# Remodelling a minibinder's interface with a bacterial DUF4136 protein

The target, a bacterial DUF4136 domain-containing protein: MPKALKKLSALMLLGVLGGCSSGHQAPVVDMGTQVIRPASHWPFPAQPRYALAEQYQYSGASTEGWLEPIQQAVSRELDAKGWRSAPLDEADVWVAIGVAGAQDISDDELFARLGMNPGVQAKAGERKGTLAIILLDRQKQEAVWSSAIQLTTDSAIPESERATFSQELATKMLDKLP

The starting design, a 73-residue minibinder with three helices: NMSLKEMIKEGIELAEEGQRKAREKGLGDQYDNIFDNMLAKLRKMLAEGVDDDEKVRQLYILLFFAHAHVLKQ

In silico complex, binder last:
Amino acid sequence: MPKALKKLSALMLLGVLGGCSSGHQAPVVDMGTQVIRPASHWPFPAQPRYALAEQYQYSGASTEGWLEPIQQAVSRELDAKGWRSAPLDEADVWVAIGVAGAQDISDDELFARLGMNPGVQAKAGERKGTLAIILLDRQKQEAVWSSAIQLTTDSAIPESERATFSQELATKMLDKLP
Amino acid sequence: NMSLKEMIKEGIELAEEGQRKAREKGLGDQYDNIFDNMLAKLRKMLAEGVDDDEKVRQLYILLFFAHAHVLKQ
């Protein structure tokens, strides 16, 4: 086989394997309503120090494998914005993260408590999830900004794809930060 | 739709339960400051009213997370 054909074959095989050899179709994701609650007054410096406050990290039972990848994705997104991780008692901002499926806390109840109604409706066979990110002023212990999203998928997102999908979510949910 | 007053009262009960359970588990040093702060805010809101219902909703969600975190410890 000519060397140029080997390179083209490898490229085409990678494209074919990526498109055709997946015996498992990627889940179709419907990103429903996203709600952002911007601060009326932003109390932080331009590049705040942040901490993921342990006491405010929530996962429902059906989403326990999601919390860590989401936490890592949020941290990476904040770092990319020039924020710095810090110990809990030195941070300007505490970050609260909650993720839940339909069977844990009602997704509609979570959205109603965030002031949203109605949420996304899952069709038969679909999975539904809610993710909330809340930023607190550490000194005042008050929420100053939040973002929440509700989504459905037609099949489970594979464990191997959780990190990539979590990064897409964090980027989308945090893109409106001041 | 739960009224804001009902949400505040439920929040107080949830915070009191969360703090009691944290202390029973020997976790008072981790949680007392948070629950004391939440209770002070909720009791003030109940007595004086609120001018921003979004603050009640966000406080309740944070309280729900902290309470659930205690239960899982």

The site on the target combined aromatic and hydrophobic surface, including Y56, Y58, A96, I134 and L136, with charged and polar groups. These included R113 on a helix, R37 and Q141 on strands, and E54 and Q55 in a loop.

All structures and binding changes here came from a computational model that assessed predicted interfaces; none was measured. Each trial made replacements in the best design so far, called the incumbent, and was compared with it. Replacements always refer to the binder.

## 1. Q30M+F65V

The predicted consequence of Q30M+F65V was a large loss of binding. Binder F65, on helix 3, had rested against target Y56, Y58, A96, I97 and G98, while binder Q30, on helix 2, had made a backbone hydrogen bond to target Q55. The variant could not be placed reliably on the target, so its contacts were unknown. Valine was plausibly too short to cover the surface beneath the phenyl ring, but neither replacement was tested alone. The starting design remained the incumbent.

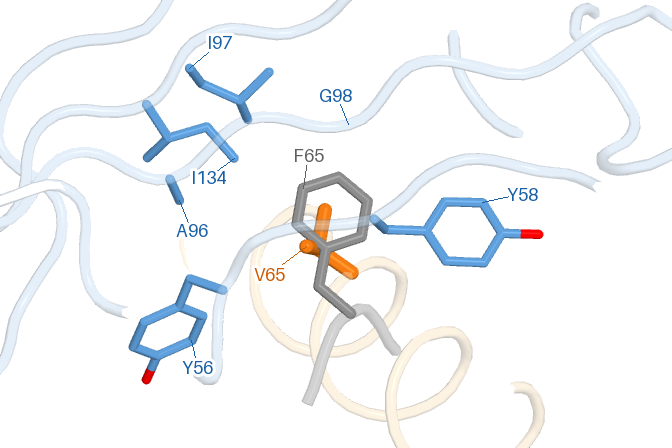
Binder F65V, with the old side chain in gray, the new one in orange, and target Y56, Y58, A96, I97, G98 and I134 in blue. These views use one predicted model apiece and draw its polar contacts as dashes; some don't hold up in repeat predictions, and the text doesn't count them.

## 2. N37S+R57Q

Carrying N37S+R57Q, the binder was predicted to bind far worse than the incumbent. Binder R57, on helix 3, had hydrogen-bonded to the backbone of target A112 and lain against target R113. Binder N37, on helix 2, had only grazed target Q141. Neither new residue held a contact, the binder moved on the target, and binder I61 separated from target R113. Losing arginine's reach seemed the likelier cause, although the pairing left this unproven. Both replacements were dropped.

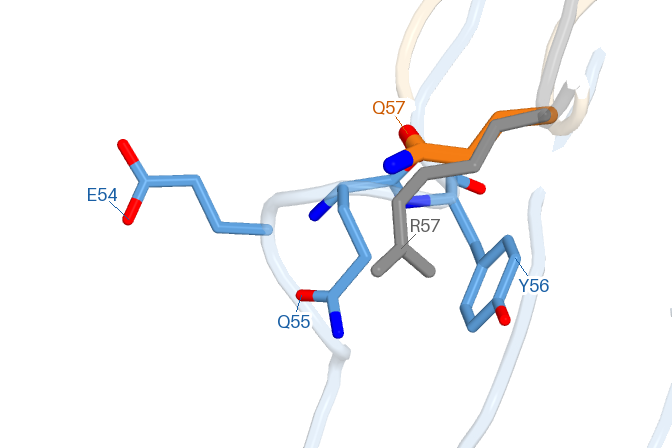
Binder R57Q with target E54, Q55 and Y56, the old binder superimposed on the new pose.

## 3. R57W

The binder with R57W was expected to bind far less avidly than the incumbent. Tryptophan still lay against target R113, but the hydrogen bond to target A112 disappeared, and binder I61 again lost contact with target R113. Together with trial 2, this suggested that neither bulk nor a neutral polar group could stand in for arginine's flexible stem and charged tip. Binder R57 was retained.

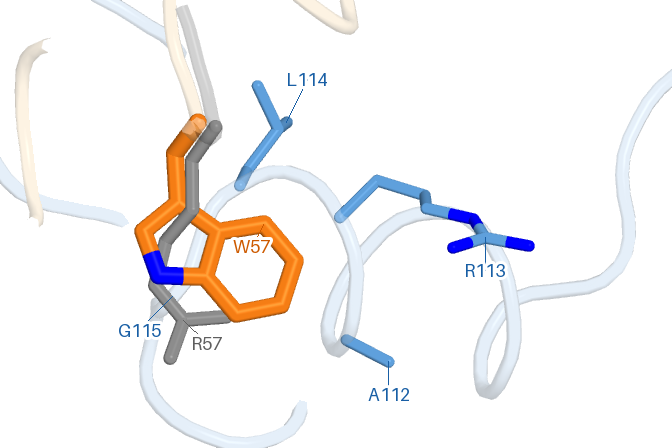
Binder R57W beside target A112, R113, L114 and G115.

## 4. M2Q

In the model, the M2Q variant seemed to bind about as strongly as the incumbent. Binder M2, in the N-terminal loop, had merely brushed target R113, and glutamine found no lasting partner. So marginal a contact apparently contributed little. The replacement was not kept.

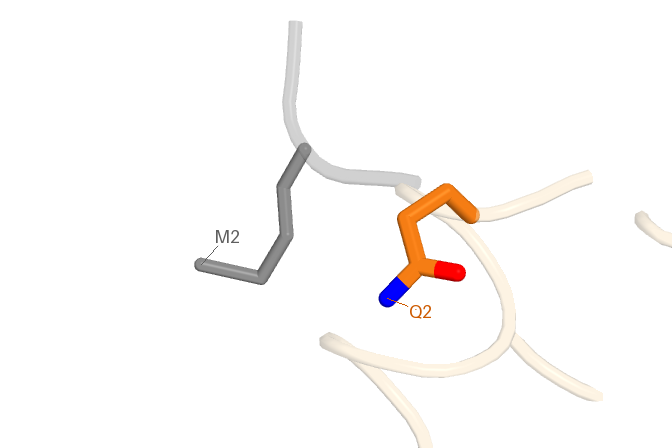
Binder M2Q, with the old binder superimposed on the new pose and no target residue near enough to draw.

## 5. M2L+K72E

Carrying M2L+K72E, the design was predicted to be a much weaker binder than the incumbent. Leucine at binder position 2 grazed target R113, as methionine had. Binder K72, near the end of helix 3, had formed a salt bridge with target E64 and a hydrogen bond to the backbone of target S59. Glutamate lost both, keeping only a faint contact with that serine.

The charge reversal was the likelier culprit, since a carboxylate repels other acids and cannot donate a hydrogen bond. New packing between binder K41 and target Q141 did not compensate, and the pair was discarded.

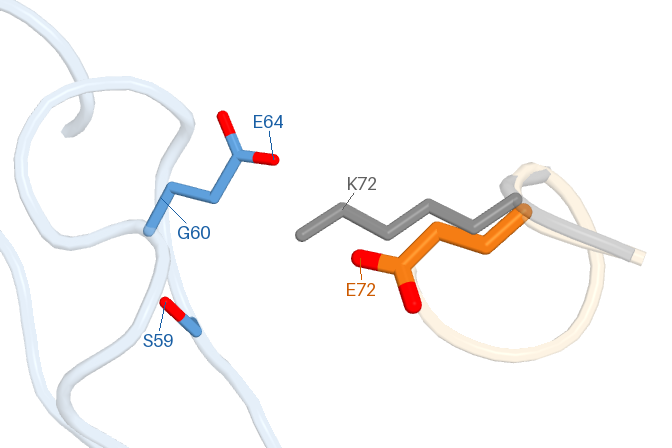
Binder K72E near target S59, G60 and E64.

## 6. E54D

The computed effect of E54D on binding was favorable. Binder E54, on helix 3, had both leaned on target R37 and formed a salt bridge with it. Aspartate, shorter by a methylene group, kept the salt bridge without the packing. Elsewhere, binder M7 came into contact with target R113. The shorter acid may have let the binder settle better while preserving the charge pair. The E54D design became the incumbent.

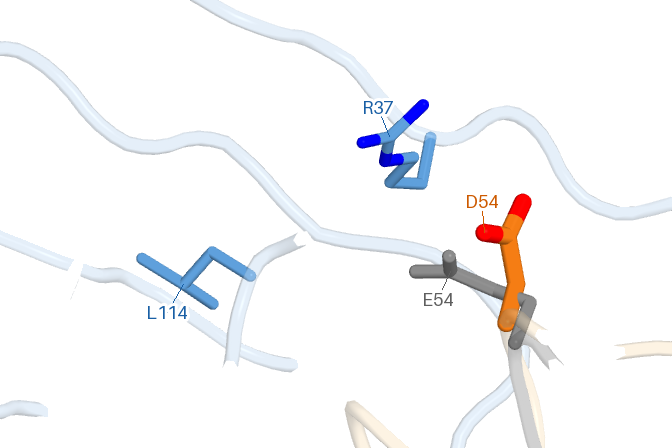
Binder E54D with target R37 and L114.

## 7. E10N

For E10N, the modelled result was a loss of binding. Binder E10, on helix 1, had formed a salt bridge with target R113, whereas neutral asparagine made no persistent contact. Binder M2 and M7 also came away from that arginine, so the cost may have reflected a wider loosening of this region. Binder E10 stayed.

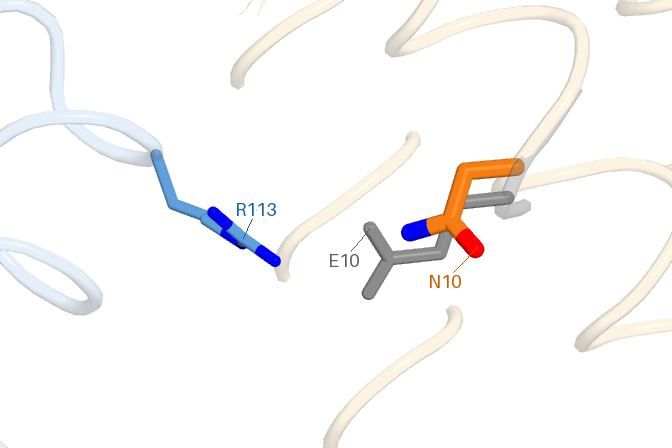
Binder E10N and target R113.

## 8. Q30K

With Q30K, the binder was predicted to bind like the incumbent. Binder Q30 had no stable target contact in the incumbent, and lysine added a salt bridge to target E54. Surface charge pairs often gain little once lost hydration and side-chain freedom are paid for, which may have been the case here. The incumbent was unchanged.

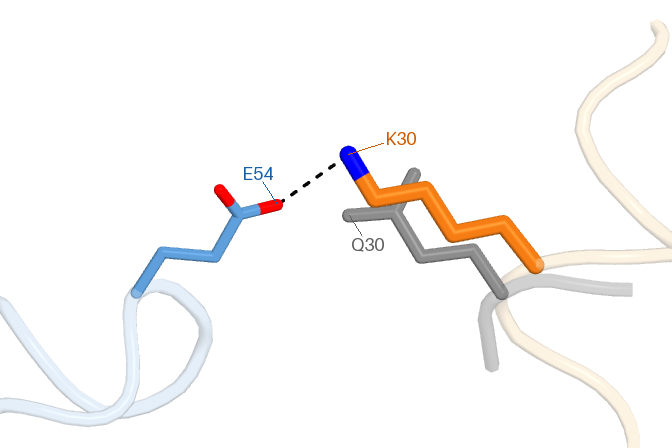
Binder Q30K and target E54.

## 9. A40P+Q58T

The binder with A40P+Q58T was expected to bind about as avidly as the incumbent. Binder Q58, on helix 3, had touched target A143 and hydrogen-bonded to target S146. Threonine kept the former contact and traded the hydrogen bond for packing against target I134. Binder position 40, on helix 2, had no lasting target contact before or after.

Elsewhere, binder Q30 and I34 engaged target Q55 and Y56, respectively, while binder F65 lost target A96. These changes may have balanced out, and proline's tendency to disturb helices brought no evident net penalty. Neither replacement was carried forward.

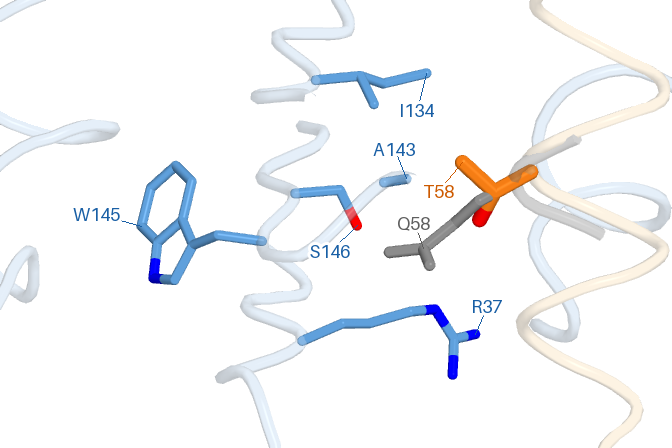
Binder Q58T among target R37, I134, A143, W145 and S146.

## 10. E10R+H69S

The E10R+H69S variant appeared, in the model, to bind about as strongly as the incumbent. Arginine at binder position 10 gave up the salt bridge to target R113, which also lost its packing with binder M2 and its hydrogen bond with binder Y60. On helix 3, binder S69 preserved histidine's hydrogen bond to the backbone of target E54 and its contact with target Q55, though not its packing against target E54.

Meanwhile, binder Q30 gained a backbone hydrogen bond to target Q55, and binder I34 met target Y56 and W94. Such gains might explain why losing the salt bridge was tolerated here but not in trial 7. The pair was not adopted.

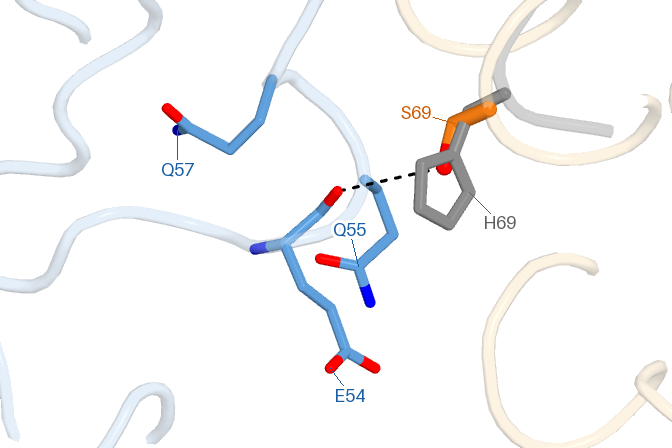
Binder H69S beside target E54, Q55 and Q57.

## 11. G18A

Carrying G18A, the design was predicted to be much the same binder as the incumbent. Neither residue at this helix 1 position engaged the target. The hydrogen bond between binder Y60 and target R113 disappeared without evident cost, suggesting that it was dispensable. Glycine was kept.

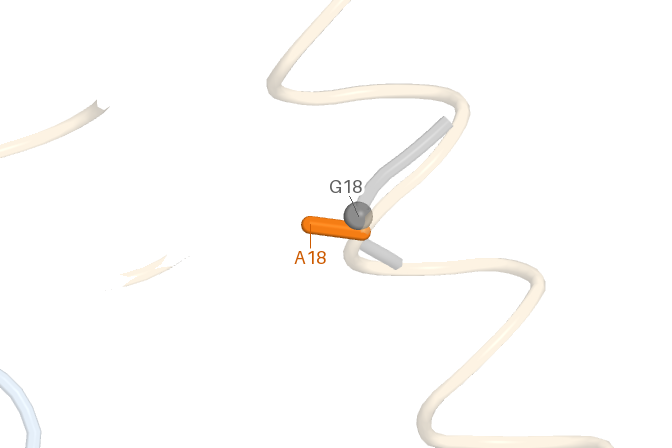
Binder G18A, with no target residue close enough to show.

## 12. D54G+A68M

The predicted effect of D54G+A68M on binding was detrimental. Glycine removed the salt bridge from binder position 54 to target R37, leaving only a glancing contact. Farther along helix 3, binder M68 rested on target Y58, as alanine had. The lost charge pair, perhaps compounded by glycine's poor helix propensity, was the simpler explanation, but a cost from methionine could not be excluded. Both replacements were dropped.

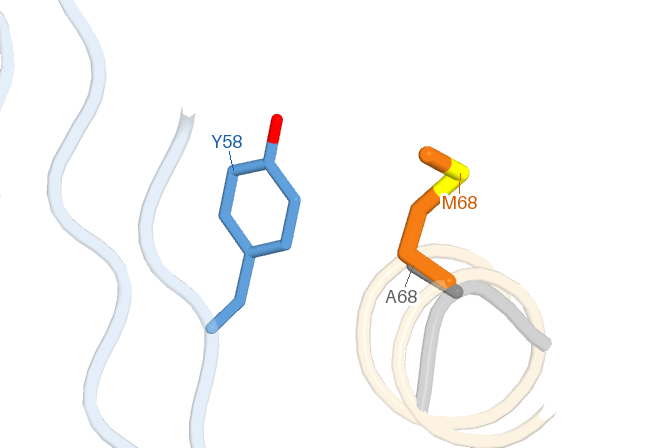
Binder A68M and target Y58.

## 13. Y60F

Y60F brought a computed loss of binding. Binder Y60, on helix 3, had lain against target R113 and hydrogen-bonded to it. Phenylalanine lacks only the hydroxyl, yet it held no target contact at all. Because the hydrogen bond had vanished harmlessly in trial 11, the loss of ring packing seemed the better explanation. Tyrosine stayed.

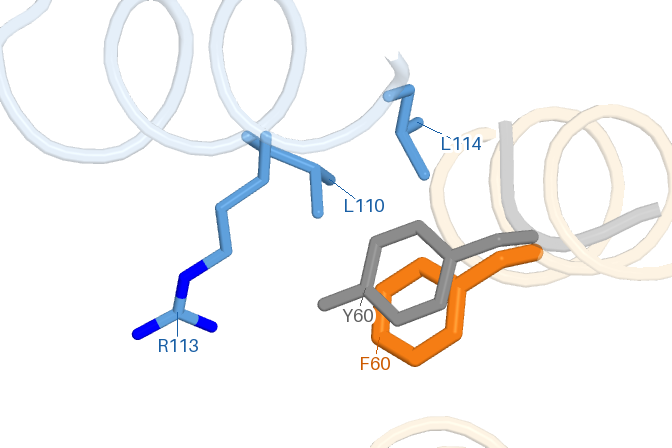
Binder Y60F near target L110, R113 and L114.

## 14. Q30K+L63A

Carrying Q30K+L63A, the binder was predicted to bind better than the incumbent. Binder K30 again paired with target E54, while binder position 63, on helix 3, had no lasting target contact as leucine or alanine. Binder Y31 gained a hydrogen bond to target E54, and target Q141 gained a hydrogen bond with binder N33 and packing with binder N37. Binder L62 lost contact with target I134.

Q30K alone had been neutral on this same incumbent, so L63A made the difference, either by itself or in concert with the lysine. The smaller side chain may have let the helices adjust, bringing more of helix 2 against the target. This variant became the incumbent.

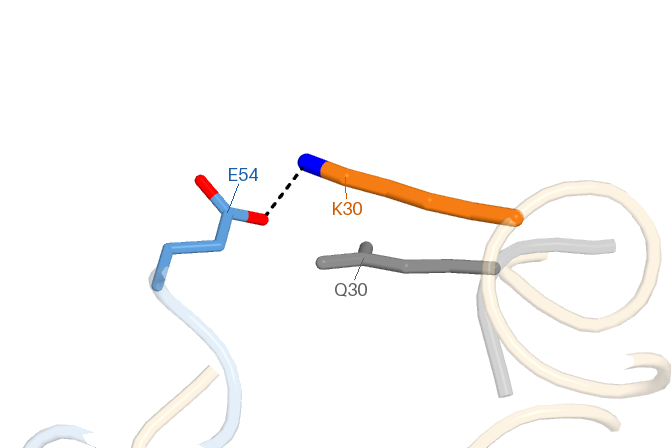
Binder Q30K shown with target E54.

## 15. M38W+A68L

The binder with M38W+A68L was expected to bind far less avidly than the incumbent. On helix 2, binder W38 kept methionine's contact with target Y56, but binder L68 lost alanine's contact with target Y58. The binder shifted, and the contacts just gained by its Y31, N33 and N37 disappeared. The larger side chains may have crowded a close-fitting surface, though their effects could not be separated. Neither was kept.

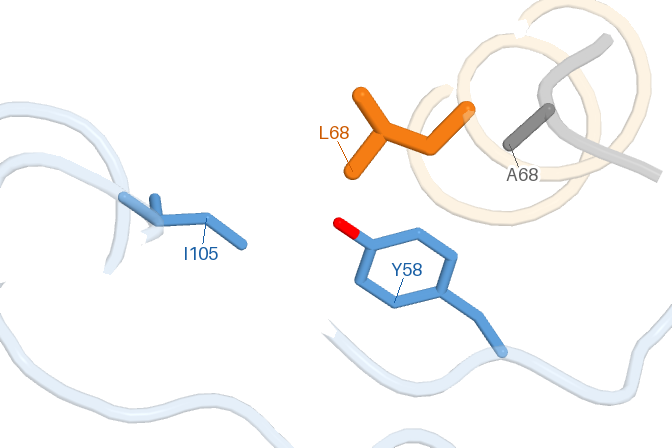
Binder A68L with target Y58 and I105.

## The final design and what the target wanted

The best design came from trial 14 and carried Q30K+E54D+L63A. It was predicted to bind far better than the starting design, with a confidently modelled interface.

Its sequence: NMSLKEMIKEGIELAEEGQRKAREKGLGDKYDNIFDNMLAKLRKMLAEGVDDDDKVRQLYILAFFAHAHVLKQ

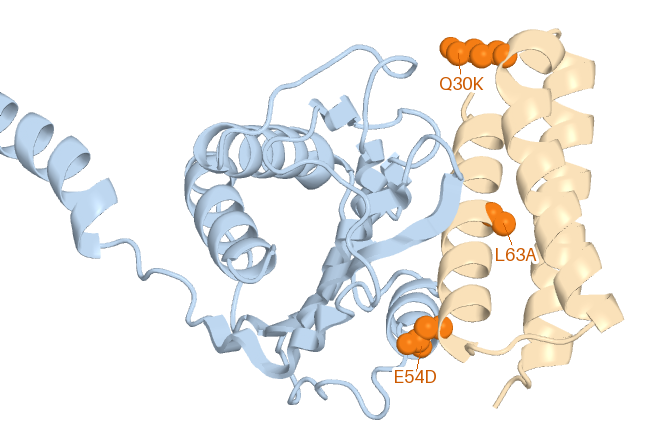
The final complex, with the target in pale blue, the binder in pale orange, and side chains that differ from the start as orange spheres.

The predictions favored a close hydrophobic fit around target Y56 and Y58, with aromatic F65 on the binder supported by its M38, L62, F64 and small A66 and A68. Around target R113, they favored arginine at binder position 57, tyrosine at 60 and, less strictly, glutamate at 10. They also preferred a short acid at binder position 54 for target R37, and probably lysine at 72 near the backbone of target S59. Away from the contact surface, alanine at binder position 63 helped in the presence of lysine at 30.

The binder replacements that the predictions disfavored on their own were R57W, Y60F and E10N. Paired trials also cautioned, less conclusively, against shrinking binder F65, shortening R57, reversing the charge of K72, removing the acid at 54, or enlarging positions 38 and 68 together.